Antibody mutations at the surface of a dehydratase

The starting design was an antibody Fv set against 4a-hydroxytetrahydrobiopterin dehydratase from Methanobacteriales, possibly just one domain of the enzyme. Every structure and outcome described here was computed, not measured. Numbering runs sequentially along each chain.

Target: MSNTKLLNHEKIKKRASELENWTVSENHHLSGVFLFNDLASSMHFAVKVGKIAEEMHHDPDMSIGAGKVELIIFTKDVGGLTDLDFDFAKKVEDIIGLNSKS

Starting design: VH: QVQLKQSGPGLVQPGGSLSITCTVSGFSRTDYSVHWVRQSPGKGLEWLGVIWLIRYTRYNTPFTSRLSINKDNSKSQVFFKMNSLQSNDTAIYYCARPNGDDYGLFAYWGQGTLVTVSA VL: DIQMTQSPVILSVSPGERVSFSCRASQSVDSELHWYQQRTNGSPRLLIKYATELESGIPSRFSGSGSGTDFTLSINSVESEDIADYYCQQHVQHPFTFGAGTKLELK

Structure prediction before any mutation:
């Protein structure tokens, strides 16, 4: 298996422009900070993120606080960013868009 | 101006350990990854590993059993430790980092630490 | 691992001449190819990033071209301060790898 390639810098720039709630750090990982009113809301969001992770077989690092969920995602096998990371990030944004409108 | 300053031993006995501290200073924004590269007559420039702000590390495969990179962000220091040195580990060891949000290319280099492994 | 092959081993040119350095990758590295200069007793100095982008502070006589597997660094008018070793490096995958270098000499 030779899936060891990082996304090149031009693809990272393009994919990052498709996201609103994530920061690309060091062209290596995506970081998202998501704010909520209380711990219960944070936990509900975290559970939805967990379901996406299981469906995609791709796990973020999560830090859950009383009004905040912090997510970090990158592809550990590759040691950096791949399309899978951006696909994950977009699905998480879709959770937020649906929740905040409803 | 960003500067990387390396501490340095000169001489290590065979089987001994090498420790180098890289101190990053003078930057206007945080750069999170620090890479280590060595240069020897036999193998030239050789990438050894990296540590990111999120404290993940990645090592070049031949070194995974004997290389450890750690950091103290509060002091802007990165610690390189390699065990079980042999004569073919004689090299100049560099810490290096990218500029801005670049990754995997090295705009800033330390001055190098010459490490000689001899009996 | 991706092998980076540089040629020639040594380039000898007269001041003011144009010179080109060749770097070939064993597989495609897209444009994720960088060039460094290293003077005697100095640390490597980044010259060109992403095959073609001149690093800030590098003289405009330096340029880079290529993509995929074949890359070229050029100096359009060599100066005495350009005496150095020149290395290419890929970052498309770990481990990052460097070429063995090309030494530039002046006649």
């Amino acid at each position: 298996m030779s899936n060891t390639k990082l996304l090149n810098h031009e693809k990272i720039k393009k994919r990052a422009s498709e996201l609103e709630n994530w920061t690309v750090s060091e062209n290596h990982h995506l970081s998202g900070v998501f704010l909520f009113n209380d711990l219960a809301s944070s936990m509900h969001f975290a559970v939805k993120v967990g379901k996406i992770a299981e469906e995609m077989h791709h796990d973020p690092d999560m830090s859950i606080g009383a009004g905040k969920v912090e997510l970090i995602i990158f592809t550990k096998d590759v040691g950096g960013l791949t399309d899978l990371d951006f696909d994950f990030a977009k699905k998480v944004e879709d959770i937020i868009g649906l929740n905040s409108k409803s | 101006q960003v500067q990387l300053k390396q501490s340095g031993p000169g001489l290590v006995q065979p089987g001994g350990s090498l420790s180098i501290t890289c101190t990053v200073s003078g930057f206007s924004r945080t750069d999170y990854s620090v890479h280590w590269v060595r240069q020897s007559p036999g193998k030239g420039l050789e990438w050894l590993g990296v540590i990111w702000l999120i404290r993940y590390t990645r090592y070049n495969t031949p070194f995974t059993s004997r290389l450890s990179i750690n950091k103290d962000n509060s002091k802007s220091q990165v610690f390189f430790k390699m065990n079980s040195l042999q004569s073919n580990d004689t090299a100049i060891y560099y810490c290096a980092r990218p500029n801005g949000d670049d990754y995997g290319l090295f705009a800033y280099w330390g001055q190098g630490t010459l490490v000689t492994v001899s009996a | 691992d991706i092998q980076m092959t540089q040629s020639p081993v040594i380039l000898s040119v007269s001041p003011g001449e144009r010179v080109s350095f060749s770097c070939r990758a064993s597989q495609s590295v897209d444009s994720e190819l960088h060039w460094y200069q290293q003077r005697t007793n100095g640390s490597p100095r980044l010259l060109i990033k992403y095959a073609t982008e001149l690093e800030s502070g590098i003289p405009s006589r330096f340029s880079g071209s290529g993509s995929g597997t074949d890359f070229t660094l050029s100096i359009n008018s060599v100066e005495s301060e350009d005496i150095a070793d020149y290395y290419c490096q890929q970052h498309v995958q770990h481990p990052f790898t460097f070429g063995a270098g090309t030494k530039l000499e002046l006649k």

Heavy-chain CDR-H1 and CDR-H3 met the target loop at E26 and N27, while CDR-H2 lay across target strand residues H28, H29 and I72 and reached F74, K76 and D77. The light chain covered the target from T4 to H9 and also touched V78 and G79.

Round 1 made two heavy-chain mutations, S to I at position 33 and Y to P at position 103. S33 had hydrogen-bonded to target E26, and Y103 had rested against target L6 and N27. The predicted outcome was a large loss of engagement. No reliable placement emerged. Isoleucine lacks a hydroxyl and proline constrains the backbone, so either could have been responsible.

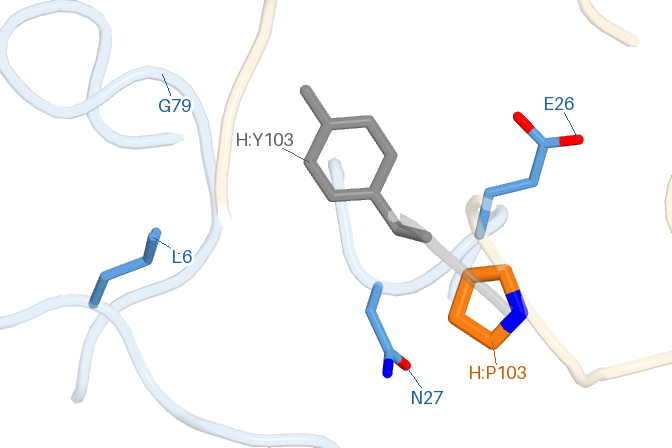
Heavy-chain Y to P at position 103 near target L6, E26, N27 and G79, with the old side chain gray, the new one orange and the target blue. Here and below, any dashes link polar atoms that lie close in one sampled model; the text counts only contacts that most of the models share.

Round 2 changed the same heavy-chain residues, S to N at position 33 and Y to D at position 103. The prediction was a gain of affinity, and this became the working design. N33 kept the bonds to target E26 and added packing, while D103 made a backbone bond to it. A closer fit around E26 probably helped, though the round did not separate the mutations.

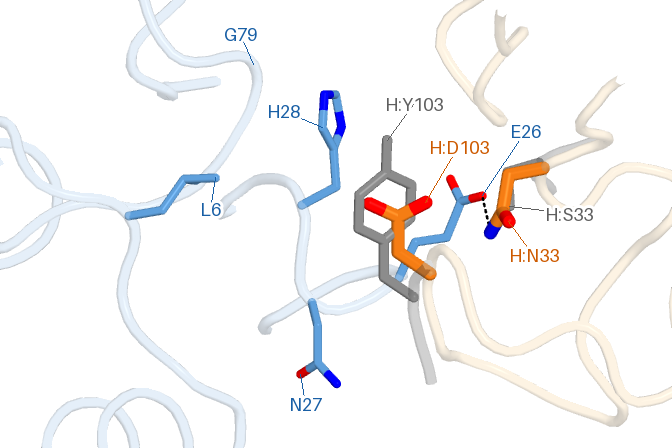
Heavy-chain S to N at position 33 and Y to D at position 103, with target L6, E26, N27 and H28.

Round 3 tried heavy-chain I to K at position 54, which had nestled against target H28, H29, I72 and F74. The change decreased predicted affinity. Lysine retained only I72, suggesting that this patch of rings and hydrocarbon suited a compact nonpolar side chain better than a flexible, charged one.

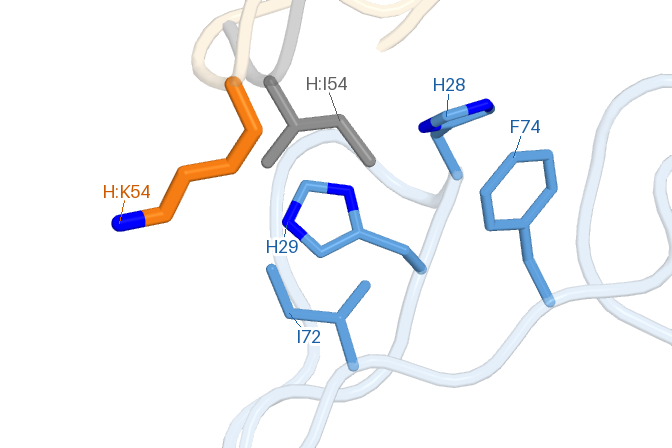
Heavy-chain I to K at position 54, with target H28, H29, I72 and F74.

Round 4 combined heavy-chain Y to F at position 56 and R to S at position 58. Y56 had hydrogen-bonded to target D61 and packed against F74 and K76. R58 had bonded to the backbone of target K76 and D77 and covered V78 and G79. The variant was expected to bind far less avidly than the working design. F56 kept its packing but lost the bond, and S58 only grazed G79.

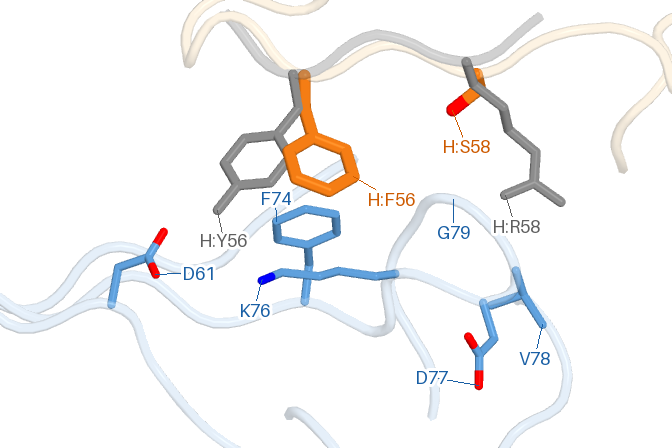
Heavy-chain Y to F at position 56 and R to S at position 58, with target D61, F74 and K76 to G79.

Round 5 made heavy-chain R to S at position 58 alone, again replacing the arginine that spanned target K76 to G79. The modelled result was a loss. Serine hardly reached G79 and was presumably too short. The drop was smaller than in round 4, implying that F56 had added a cost there.

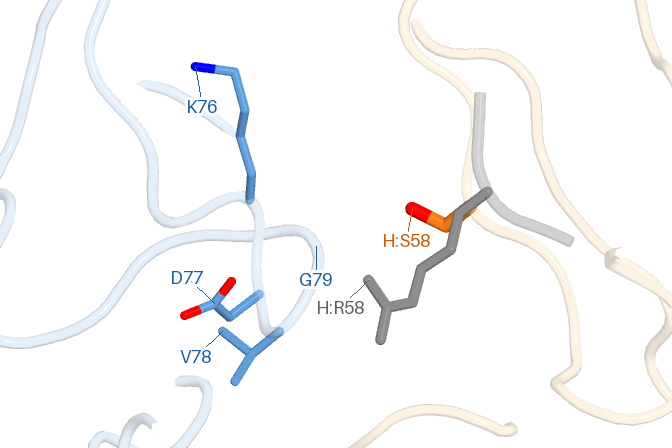
Heavy-chain R to S at position 58, with target K76 to G79.

Round 6 tested light-chain E to N at position 32, which had packed against target N8 and H9 and hydrogen-bonded to H9. Predicted affinity fell. The shorter, neutral asparagine merely brushed N8, and light-chain D30 lost its own bond to that residue. Glutamate's reach or charge probably mattered at the start of this target helix.

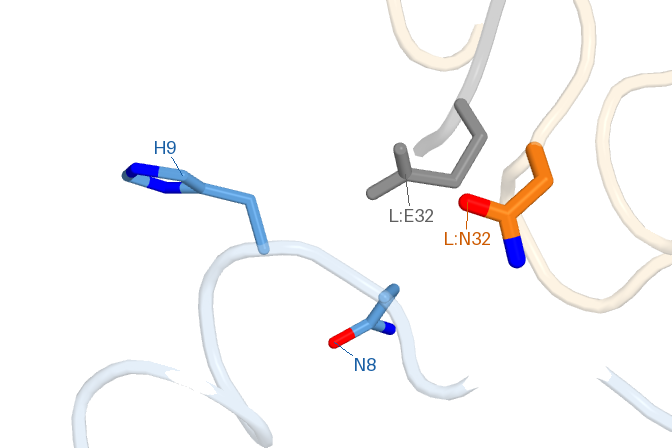
Light-chain E to N at position 32, with target N8 and H9.

Round 7 paired heavy-chain D to N at position 102 with light-chain D to L at position 30. These aspartates had hydrogen-bonded to target N27 and N8, respectively. Together the changes sharply decreased computed affinity. The complex had no dependable arrangement, so neither loss of charge could be singled out.

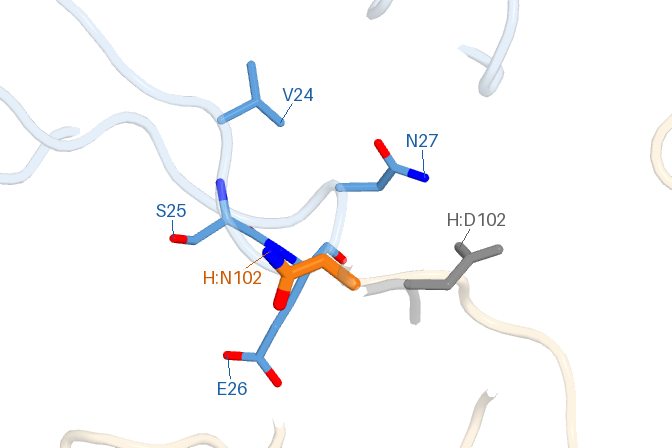
Heavy-chain D to N at position 102, laid onto the earlier pose beside target V24 to N27.

Round 8 introduced heavy-chain R to Y at position 58, where arginine lay along target K76 to G79. This binder was predicted to bind more avidly, and it became the working design. Tyrosine bonded to the D77 backbone and packed on V78 and G79. Its rigid ring may have covered that surface with less loss of flexibility than arginine.

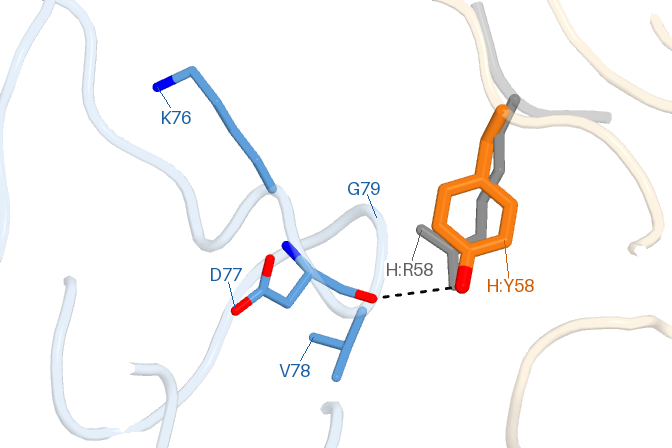
Heavy-chain R to Y at position 58, with target K76 to G79.

Round 9 made heavy-chain N to S at position 33 and I to E at position 54. N33 had gripped target E26, and I54 had occupied the patch between target H28, H29, I72 and F74. The computed outcome was weaker engagement. Serine kept the hydrogen bonds without the packing, and glutamate found no lasting contact. Lost packing at either site could explain the result.

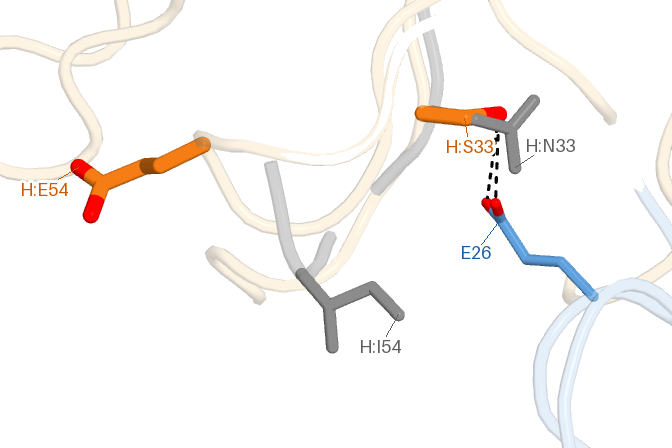
Heavy-chain N to S at position 33 and I to E at position 54, with the old binder laid onto the new pose beside target E26.

Round 10 tried heavy-chain Y to K at position 56, whose tyrosine had touched target D61, F74 and K76. The prediction was a large loss of affinity. No convincing complex formed in the model. A positive charge beside target K76 may have been unfavorable, even with D61 nearby.

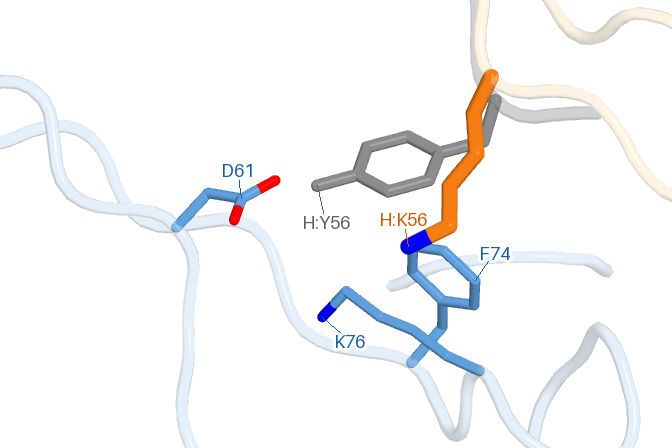
Heavy-chain Y to K at position 56, laid onto the earlier pose beside target D61, F74 and K76.

Round 11 reverted heavy-chain D to Y at position 103, where aspartate now only skimmed target E26 and H28. The change greatly decreased predicted affinity. Tyrosine made faint contacts with E26, N27 and G79, and heavy-chain N33 stopped packing on E26. The bulky ring may have disturbed its neighbors, although the contacts hardly explained so large an effect.

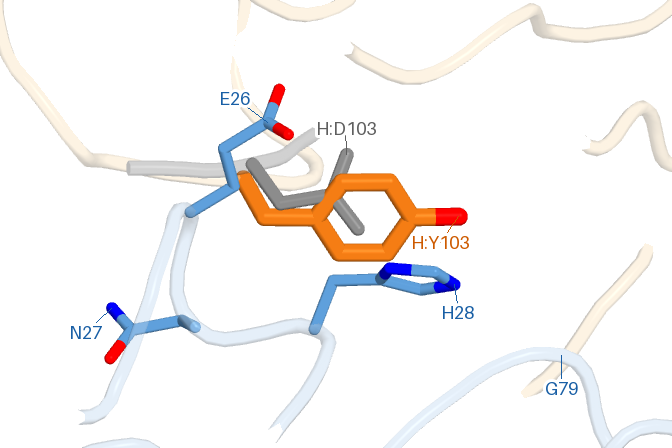
Heavy-chain D to Y at position 103, with target E26, N27, H28 and G79.

Round 12 combined heavy-chain Y to N at position 56 with light-chain Y to Q at position 50. The first tyrosine had contacted target D61, F74 and K76, and the second had leaned on target H9. The variant was expected to bind much less avidly. N56 bonded to H28 and packed on H28 and F74, whereas Q50 lost steady contact. Light-chain D30 also came near the like charge of target E10. Blame could not be apportioned.

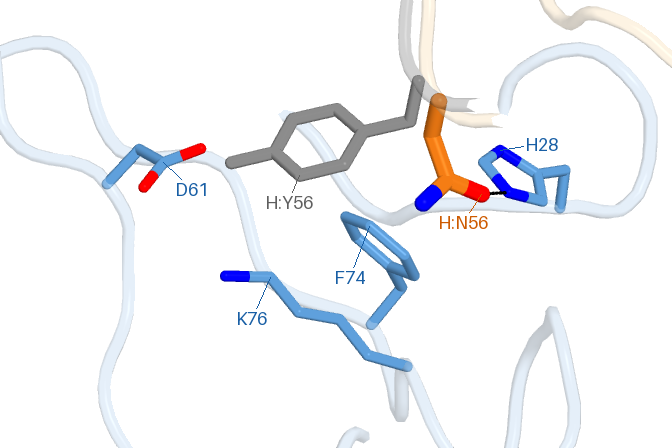
Heavy-chain Y to N at position 56, with target H28, D61, F74 and K76.

Round 13 paired heavy-chain Y to D at position 56, replacing the same contacts, with light-chain S to T at position 31, which had no steady target partner. The predicted outcome was an improvement, and this became the working design. D56 bonded to target H28 and packed on H28 and F74, while T31 grazed target H9 and E10. Asparagine had made the same contacts as D56, so the difference from round 12 might reflect negative charge near target K76, the retained light-chain Y50, or T31.

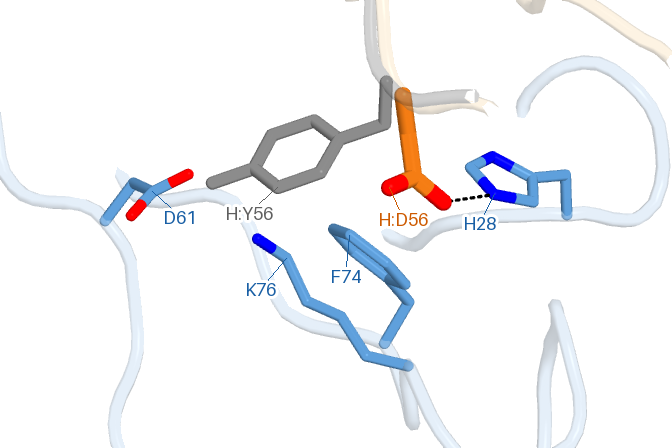
Heavy-chain Y to D at position 56, with target H28, D61, F74 and K76.

Round 14 made heavy-chain I to E at position 54 and light-chain H to R at position 91. I54 still sat against target H28, H29, I72 and F74, while H91 had no consistent contact. A loss of affinity was predicted. E54 kept only I72, heavy-chain D56 let go of H28, and R91 brushed target L6 to N8 and N27. Though not isolated, the glutamate again fitted the idea that this patch disfavored charge.

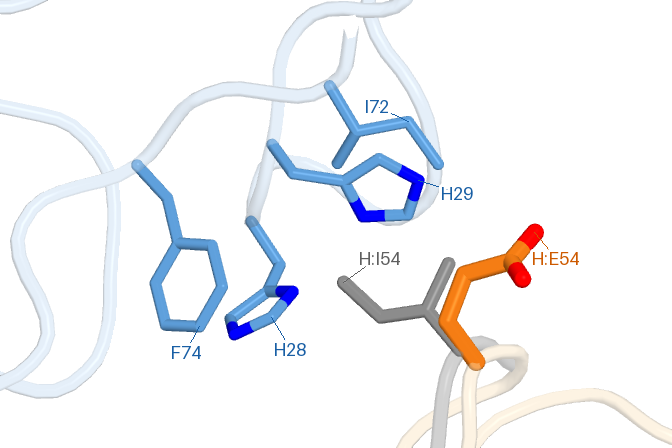
Heavy-chain I to E at position 54, with target H28, H29, I72 and F74.

Round 15 tested heavy-chain L to G at position 105, a residue with no regular target contact. The change sharply decreased modelled affinity. No trustworthy placement remained. Direct contacts offered no explanation, but leucine may have supported the shape of CDR-H3, which glycine would loosen.

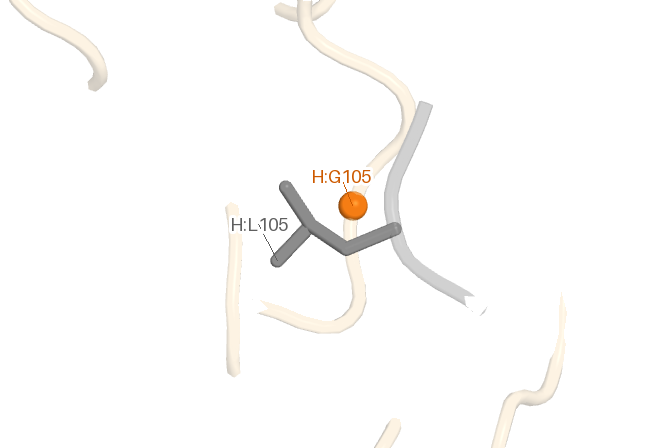
Heavy-chain L to G at position 105, laid onto the earlier pose, with no target residue close enough to draw.

Round 16 tried heavy-chain D to Y at position 103 in the newer working design, where aspartate lightly touched target E26 and N27. The binder was expected to bind far less avidly. Tyrosine again made only glancing contacts. Heavy-chain N33 lost its packing on E26, and D101 and D102 lost bonds to the E26 backbone and N27, supporting an indirect role for position 103.

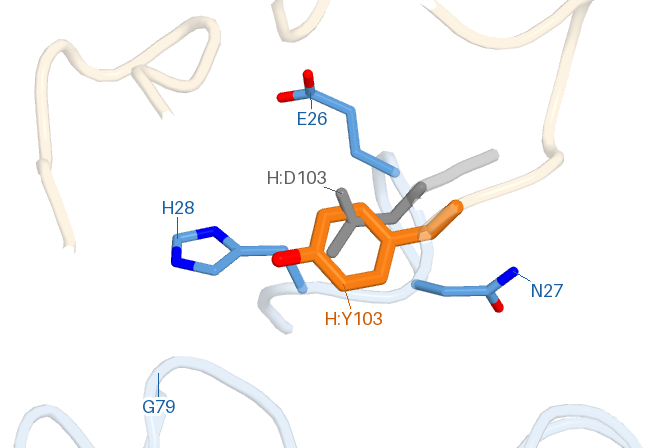
Heavy-chain D to Y at position 103, with target E26, N27, H28 and G79.

Round 17 combined heavy-chain L to A at position 53 with light-chain V to D at position 92. L53 had packed on target H29 and bonded through its backbone to E26, while V92 had just reached target L6. Predicted engagement was about unchanged, and the working design stood. A53 kept the backbone bond but lost H29, and D92 gained a bond to target N8. The effects may have been small or offsetting.

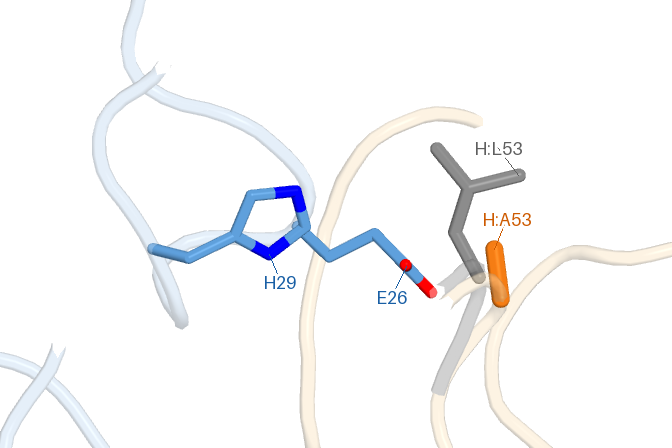
Heavy-chain L to A at position 53, with target E26 and H29.

Round 18 made heavy-chain N to S at position 33 and Y to F at position 58. N33 had bonded to and packed on target E26, while Y58 now simply packed on target V78 and G79. The prediction was a large loss of affinity. S33 retained only its backbone bond, whereas F58 kept its packing and added D77. Heavy-chain D102 also lost its bond to target N27. This pointed toward position 33, without clearing the phenylalanine.

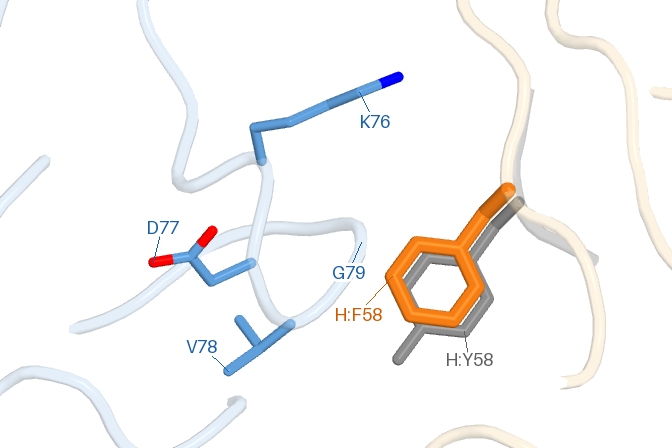
Heavy-chain Y to F at position 58, with target K76 to G79.

The best design overall came from round 13. It carried heavy-chain N33, D56, Y58 and D103 with light-chain T31, had a confidently modelled interface, and was predicted to bind far better than the start.

Final design: VH: QVQLKQSGPGLVQPGGSLSITCTVSGFSRTDYNVHWVRQSPGKGLEWLGVIWLIRDTYYNTPFTSRLSINKDNSKSQVFFKMNSLQSNDTAIYYCARPNGDDDGLFAYWGQGTLVTVSA VL: DIQMTQSPVILSVSPGERVSFSCRASQSVDTELHWYQQRTNGSPRLLIKYATELESGIPSRFSGSGSGTDFTLSINSVESEDIADYYCQQHVQHPFTFGAGTKLELK

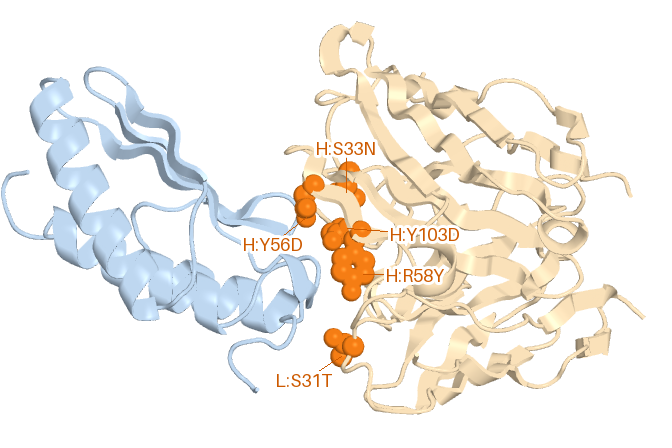
The whole final complex, with the target pale blue, the binder pale orange and the side chains that differ from the start as orange spheres.

The predictions favored a close polar fit around target E26 and N27, supplied by heavy-chain N33, D101 and D102, with aspartate rather than tyrosine at position 103. They favored nonpolar heavy-chain I54 against target H28, H29, I72 and F74, and a large side chain at position 58, best of all tyrosine, over target V78 and G79. Heavy-chain D56 beside target H28 was favored in company with light-chain T31. At target N8 and H9, they supported keeping light-chain E32 and, less certainly, D30 and Y50.

The predictions argued against charge at heavy-chain position 54, lysine at 56, serine at 58 and glycine at 105, and against asparagine at light-chain position 32. They also favored caution with residues that scarcely met the target, since heavy-chain positions 103 and 105 produced some of the largest computed losses.